Q: The target is a bacterial HEAT repeat domain-containing protein, possibly just one domain of it: MTASIENLLKNSNLPGPRGNLELMYSFAHSANAMEISECMSYLRDDLRNSPEEFVVMCGLVGYAVLNRQNLPGCLAFLRRFASHGSWRIREAVAMGIQETGAGNMDLLILHLKSWLDGNELEKRAVVAGLCEPRLLIDKETVNEVLQILWDITLGFSASPGKISDAAKTLRQALGYGWSVAIVHHPIAGKKIFEQLAGMDNPHIRHIVKENLKKNRLLKMDKAWVEARIAGL

The starting binder is a nanobody: EVQLVESGGGLVQAGGSLRLSCAASGFDYEPIEEGWYRQAPGKQRVVVASIDPDDELYYPDSVKGRFTISRDNAKNTVYLQMNSLKPEDTAVYYCAKRGSAGSIGLHWGQGTQVTVSS

Structure prediction before any mutation:
Amino acid sequence: MTASIENLLKNSNLPGPRGNLELMYSFAHSANAMEISECMSYLRDDLRNSPEEFVVMCGLVGYAVLNRQNLPGCLAFLRRFASHGSWRIREAVAMGIQETGAGNMDLLILHLKSWLDGNELEKRAVVAGLCEPRLLIDKETVNEVLQILWDITLGFSASPGKISDAAKTLRQALGYGWSVAIVHHPIAGKKIFEQLAGMDNPHIRHIVKENLKKNRLLKMDKAWVEARIAGL
Amino acid sequence: EVQLVESGGGLVQAGGSLRLSCAASGFDYEPIEEGWYRQAPGKQRVVVASIDPDDELYYPDSVKGRFTISRDNAKNTVYLQMNSLKPEDTAVYYCAKRGSAGSIGLHWGQGTQVTVSS
Repeated sequence: MTASIENLLKNSNLPGPRGNLELMYSFAHSANAMEISECMSYLRDDLRNSPEEFVVMCGLVGYAVLNRQNLPGCLAFLRRFASHGSWRIREAVAMGIQETGAGNMDLLILHLKSWLDGNELEKRAVVAGLCEPRLLIDKETVNEVLQILWDITLGFSASPGKISDAAKTLRQALGYGWSVAIVHHPIAGKKIFEQLAGMDNPHIRHIVKENLKKNRLLKMDKAWVEARIAGL
Repeated sequence: EVQLVESGGGLVQAGGSLRLSCAASGFDYEPIEEGWYRQAPGKQRVVVASIDPDDELYYPDSVKGRFTISRDNAKNTVYLQMNSLKPEDTAVYYCAKRGSAGSIGLHWGQGTQVTVSS
């Protein structure tokens, strides 16, 4: 065990409600391949709220930083963990996606579209990865993200009743992700969201209601938000 | 922007109970990590309860069996039920929340004092 990995284990802040994310990002941006490989050696299916869970998070984000120049290979690796039982490991996949997208959103979106054929947790990783303000600078990029959110959200149209825990996790991400994308392209975002709000599906209605609670939408256009709320 | 407001603290005799509440406003991400911390005089702030997005609970041994965290997502409120209180539970209690991926910081409340007399 290297001194770097010993430090991650000792200072993980786990078990607890919050891992040491400041340490994680510091490690990820300086880690070499040997350190990342050692982090990944702690991977287990039953990781839950432990120092080892934090070490694997560090390995995943570090892998993304180190391998971002080979985007297809990097994303294929991250995708293997998008459905992991640990919510922290699933979150690290989204964080890794965000590390690969900075300055490279066209290529990232191109390769992430294949994840839309995947399961609900893979789709959740796409939503969480792309709906990040620091990545949503270019309006053409935001248009593509809005279309991705639309395609994923419409997947609920076939599910009028109870949904799985994985689908609830996806629905939760869509409950904020729309608001992030909309404020980065208000004209296109409002137009597509209005179509969504007219749909008669309880999960789509849930997604619409959750997004309308977000302060970022109120700051963008209070009258529009109030009109949408009134039409619920 | 983000505000967390704790309430429900006070003075209670050993063996008694208190229920703390934490109301959130201005939070634009759904919480991924929610928890309660406490800070006794001259000591570091330490976790006493947490609930994760999968509704899994964590308690350190010092409070397990006595404290219960719960949440009401419709009200954006997190609760801490504290039973069988001991003088060593005397501290300022804080709630904390963290958002989803890309959000680094915890958002903290102002704290609420709990004092357990013997």

Where do they meet?

A: Numbering runs sequentially along each chain, with no antibody scheme. The binder's CDR1 stretches from target Arg216 and Tyr176 to Trp87 and Arg88. Its acidic CDR2 faces target Arg48, Trp87 and Arg90, while CDR3 reaches target Arg18, Tyr25 and Glu91. Framework residues rest against target Pro17. All structures and binding changes here are computed predictions, not measurements.

Q: Imagine a candidate that differs from the start only by D28W. How does its affinity compare?

A: Predicted affinity is far lower, so the starting design stays. Binder Asp28, in CDR1, hydrogen-bonds to the backbone of target Asn215 and Arg216. With tryptophan, the binder cannot be placed reliably. A bulky ring probably cannot replace a small hydrogen-bond acceptor here.

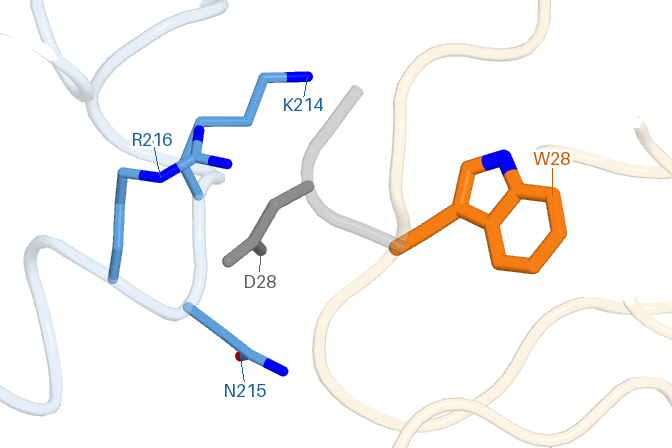
D28W is laid onto the earlier pose, with the old side chain gray, the new one orange and target Lys214, Asn215 and Arg216 blue. In every panel, a dashed line is a polar contact in that particular model; the text counts only contacts that most of the models share.

Q: Would you expect E34K+D54R to destabilise the complex?

A: Yes, it is likely destabilised severely, and the pair is dropped. Binder Glu34 in CDR1 only grazes target Pro17, but Asp54 in CDR2 forms salt bridges with target Arg48 and Arg90. No dependable pose emerges after both charges are reversed. Repulsion from those arginines is plausible, though neither substitution is tested alone.

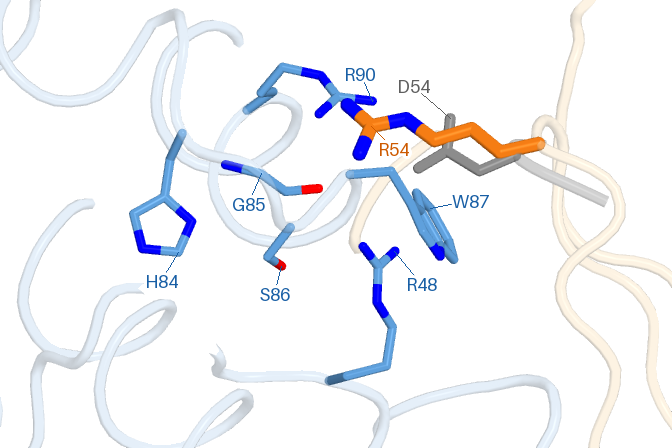
D54R is overlaid on the earlier pose near target Arg48, Trp87 and Arg90.

Q: Can you tell me whether Y29W damages the interface?

A: No, it likely benefits binding, and this becomes the best design so far. Binder Tyr29 in CDR1 lies against target Tyr176. Tryptophan keeps that contact and also reaches target Pro133 and Val180, suggesting that the larger ring covers more nonpolar surface.

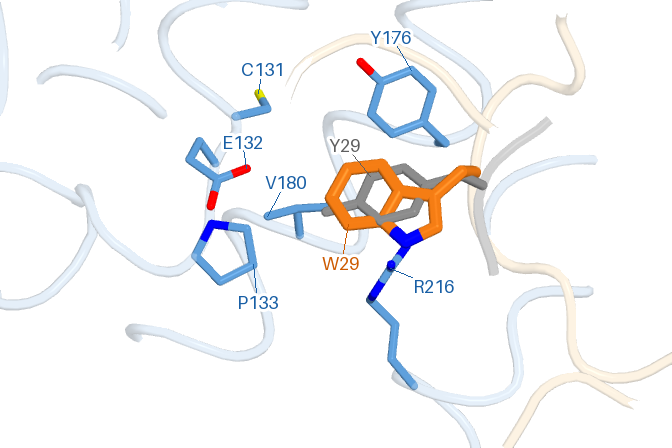
Y29W is shown with target Pro133, Tyr176 and Val180.

Q: Suppose E30D+I32A is added to that design. What happens to affinity?

A: It is predicted to rise, and both substitutions carry forward. In CDR1, Glu30 rests against target Gln172 and Tyr176; the shorter Asp30 keeps Tyr176 and forms salt bridges with target Lys214 and Arg216. Binder Ile32 contacts target Trp87 and Glu91, whereas alanine only brushes Trp87.

Nearby, binder Asp28 trades a backbone hydrogen bond for a salt bridge with target Arg216, and binder Pro31 settles against target Gln172 and Tyr176. Binder Trp29 leaves target Pro133 and Tyr176. Better charge pairing may explain the gain, but the credit cannot be divided between the substitutions.

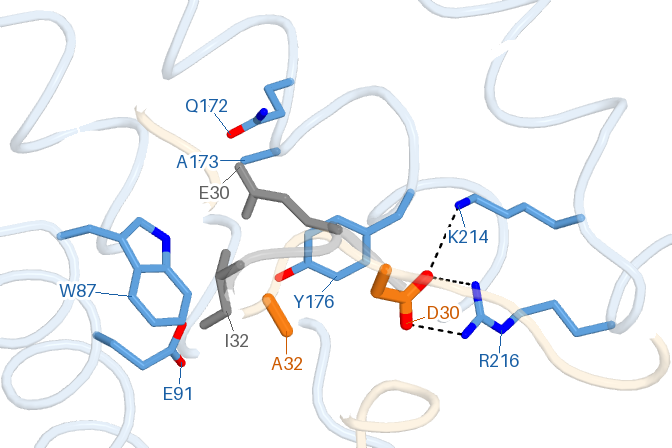
E30D+I32A is shown with target Trp87, Tyr176, Lys214 and Arg216.

Q: Would W29E+P53G make the complex less stable?

A: Yes, likely much less stable, so it is set aside. Binder Trp29 now only skims target Lys214, and glutamate finds no lasting partner. In CDR2, Pro53 sits against target Trp87, which glycine hardly reaches. Binder Asp54 gains contact with that tryptophan, while binder Glu33 loses packing against target Arg88. Losing proline's rigid ring may loosen the loop, though the added charge could also matter.

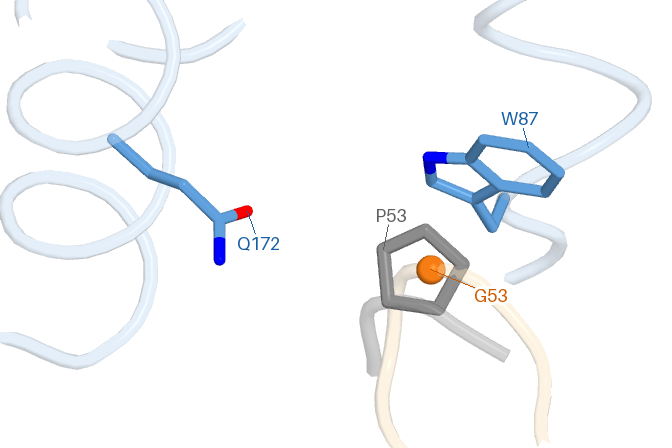
P53G is shown beside target Trp87 and Gln172.

Q: Does E33Y harm the interface?

A: Yes, binding likely suffers greatly, and Glu33 stays. This CDR1 residue touches target Pro17 and Trp87 and forms a salt bridge with target Arg88. The tyrosine candidate has no trustworthy pose, suggesting that a bulky neutral ring cannot stand in for the carboxylate.

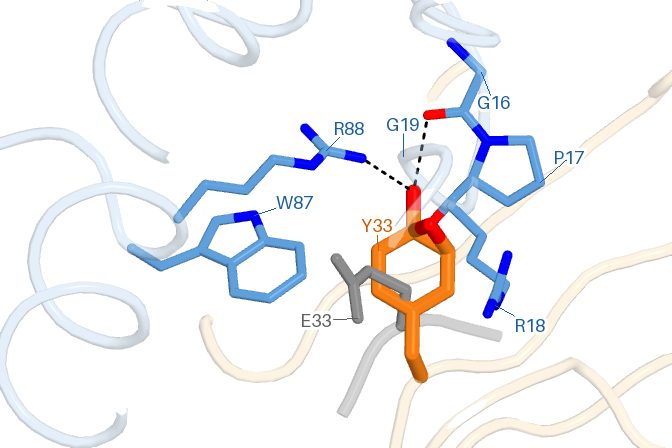
E33Y is shown among target Pro17, Trp87 and Arg88.

Q: Picture the best design so far with D28L+G102D. How does affinity compare?

A: It is predicted to be far lower, and neither is kept. Binder Asp28 holds target Asn215 and Arg216 through polar bonds that a leucine side chain cannot make. In CDR3, the Gly102 backbone hydrogen-bonds to target Glu132, which might repel an aspartate. Either could contribute, and the candidate's placement is too uncertain to tell.

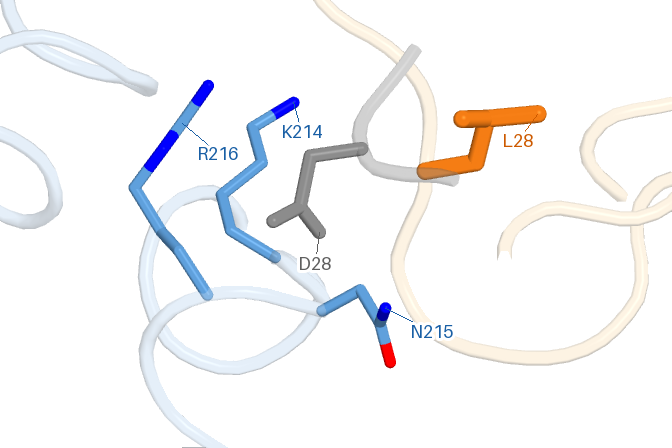
D28L is shown with target Lys214, Asn215 and Arg216.

Q: Should I expect E34D+S50N to destabilise the complex?

A: Yes, stability likely falls, so the pair is left out. Binder position 34 only grazes target Pro17 with either acid. Ser50 in CDR2 fits against that proline, while asparagine makes only glancing contacts with target Gly16, Pro17 and Asn49. Binder Glu33 also loses packing against target Arg88. A small side chain may suit position 50 better.

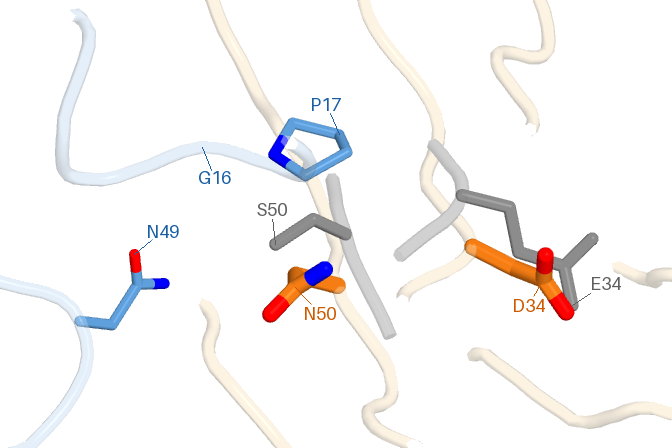
E34D+S50N is shown near target Gly16, Pro17 and Asn49.

Q: Is D28I+G102E damaging to the interface?

A: Yes, binding likely suffers badly, and the candidate is dropped. Binder Ile28 loses aspartate's bonds to target Asn215 and Arg216 and merely brushes Lys213 and Lys214. Binder Glu102 gives up the backbone bond to target Glu132, instead touching Pro133 and pairing with Arg216. Binder Phe27 gains contact with target Asn215 and Leu218, while binder Asp30 leaves target Tyr176. The new contacts apparently do not make up for those lost.

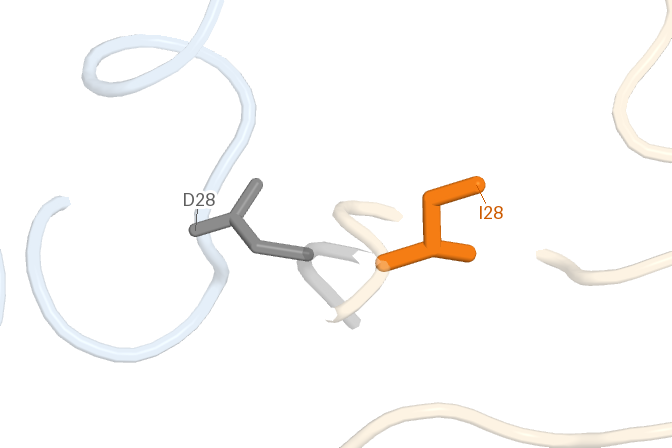
D28I is shown with the old binder laid onto the new pose and no target residue close enough to draw.

Q: Take a version with F27W+P31A. Where does its affinity stand?

A: Lower, by prediction, so neither carries forward. In CDR1, Phe27 hardly touches target Asn215, and tryptophan is similarly marginal at Lys214. Binder Pro31 rests on target Gln172 and Tyr176, while alanine only skims Gln172. Binder Trp29 regains target Tyr176 and Val180, and Asp28 recovers its backbone bond, but binder Asp28 and Asp30 lose their salt bridges. Proline may hold those acids in position.

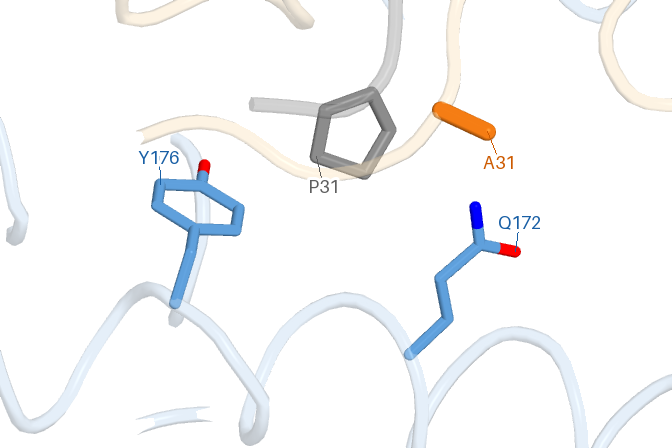
P31A is shown beside target Gln172 and Tyr176.

Q: Would D30F+E33Y destabilise the complex?

A: Yes, a large loss of stability is expected, and both acids stay. Binder Asp30 pairs with target Lys214 and Arg216, and binder Glu33 with target Arg88. Aromatic rings remove both charges, and no reliable pose results. E33Y is already very costly alone, so the effect of D30F is unclear.

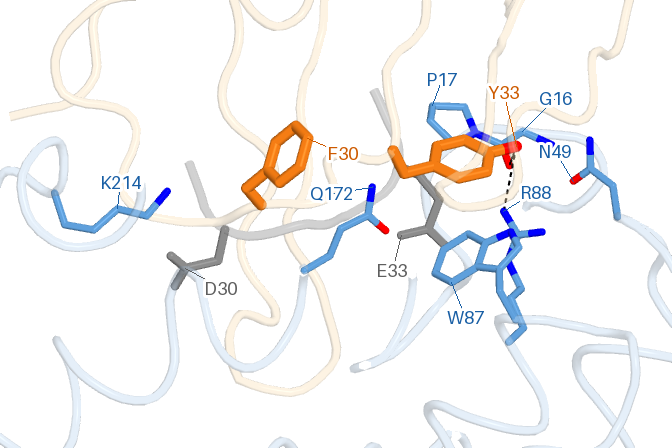
D30F+E33Y is shown with target Trp87, Arg88, Gln172 and Lys214.

Q: Can you say whether D52I+P53G hurts the interface?

A: Yes, binding likely suffers, and the pair is discarded. In CDR2, Asp52 lightly touches target Trp87, whereas isoleucine lies against Asn49, Trp87 and Arg88. Binder Gly53, however, loses most of proline's contact with target Trp87, and binder Gly102 loses its bond to target Glu132. The added packing seems insufficient to compensate.

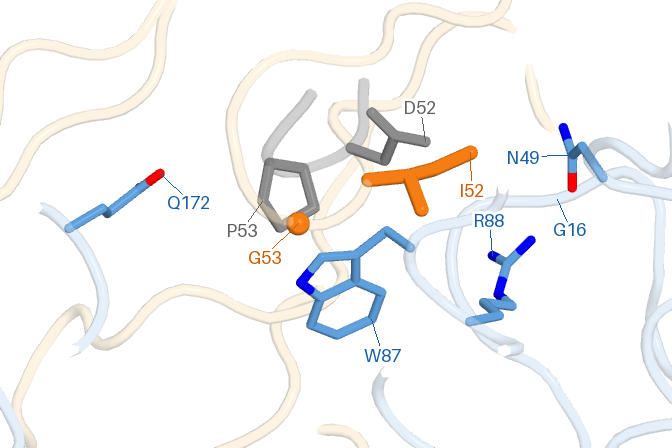
D52I+P53G is shown with target Asn49, Trp87 and Arg88.

Q: Imagine D28T+P53L on the best design so far. How does affinity change?

A: Predicted affinity drops sharply, so neither is adopted. Threonine at binder position 28 can hydrogen-bond but lacks the charge to pair with target Arg216. Leucine at binder position 53 stays nonpolar but replaces the ring that meets target Trp87. With no convincing pose, their effects cannot be separated.

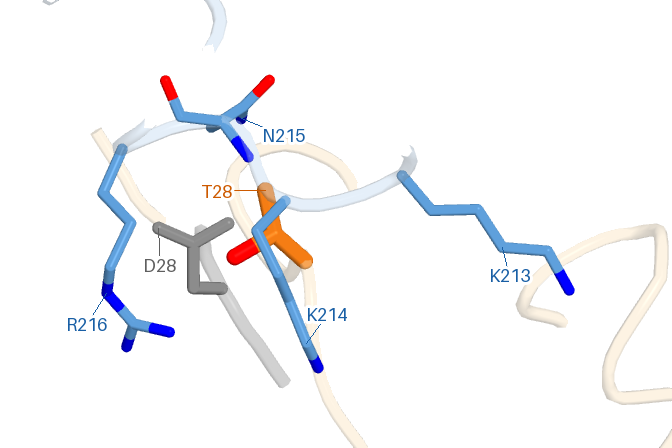
D28T is overlaid on the earlier pose near target Lys214, Asn215 and Arg216.

Q: Do you expect W29Q+E33Y to reduce stability?

A: Yes, likely by a lot, and it is not retained. Binder Trp29 makes little contact with target Lys214, but replacing binder Glu33 again removes the salt bridge to target Arg88. The pose is uncertain, as with every E33Y candidate, so that substitution could account for the loss.

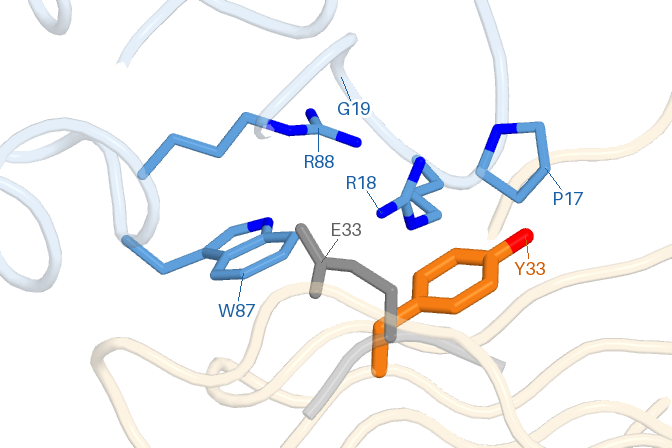
E33Y is shown near target Pro17, Arg18, Trp87 and Arg88.

Q: Does D55G+G102R damage the interface?

A: No, it likely benefits binding, giving a new best design so far. Position 55 in CDR2 has no persistent target contact before or after. Binder Arg102 exchanges glycine's backbone bond to target Glu132 for a salt bridge with Glu91, a hydrogen bond to Tyr176 and packing against Met95 and Ala128. Binder Ala101 gains contact with target Trp87 and Glu91, and the Trp29 backbone bonds to target Lys214.

These gains seem to outweigh the nearby positive charge of target Arg124 and binder Glu33's lost packing against target Arg88. The contacts point to the arginine, although D55G may contribute.

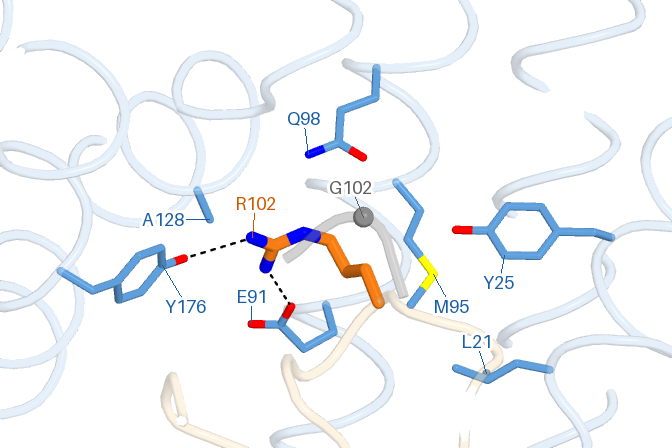
G102R is shown with target Glu91, Met95, Ala128 and Tyr176, with the old binder laid onto the new pose.

Q: On this new background, how does affinity compare with W29E+P53G added?

A: It is predicted to be far lower, and the pair is again dropped. Binder Glu29 keeps the backbone bond to target Lys214, but Gly53 loses proline's packing against target Trp87 and its backbone bond to Gln172. Binder Asp54 gains contact with target Trp87, binder Asp28 loses contact with target Lys214, and binder Arg98 meets the like-charged target Arg18. A looser CDR2 remains a plausible cause.

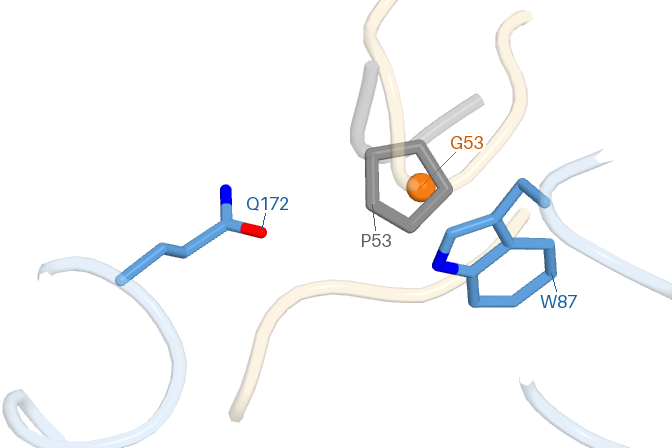
P53G is shown with target Trp87 and Gln172.

Q: Which design comes out best overall?

A: The one carrying Y29W+E30D+I32A+D55G+G102R, which has a confidently modelled interface and is predicted to bind far better than the start: EVQLVESGGGLVQAGGSLRLSCAASGFDWDPAEEGWYRQAPGKQRVVVASIDPDGELYYPDSVKGRFTISRDNAKNTVYLQMNSLKPEDTAVYYCAKRGSARSIGLHWGQGTQVTVSS

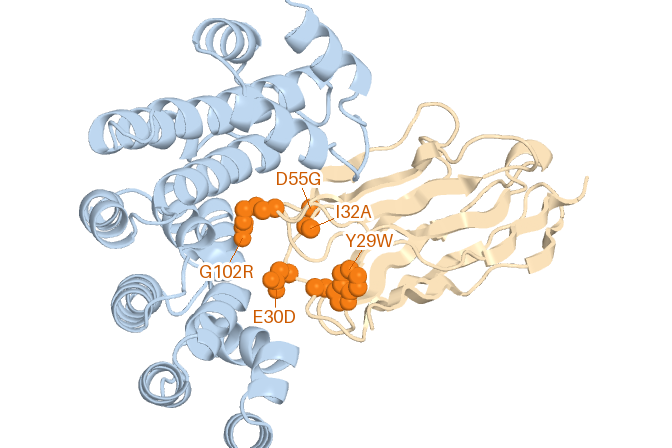
The whole final complex is shown with the target pale blue, the binder pale orange and side chains that differ from the start as orange spheres.

Q: What does this target want from a binder?

A: The predictions favor acids facing its basic residues: binder Asp28 and Asp30 at target Lys214 and Arg216, binder Glu33 at target Arg88, and CDR2 acids at target Arg48 and Arg90. They also favor tryptophan at binder position 29, prolines at 31 and 53 against target Tyr176 and Trp87, small residues at 32 and 50, and arginine at 102 reaching target Glu91.

They disfavor replacing the salt-bridging CDR1 acids with neutral or bulky side chains, reversing the charge at binder position 54, and removing those prolines. Only positions 28, 29 and 33 are tested singly, so the other preferences are inferred from paired substitutions and modelled contacts.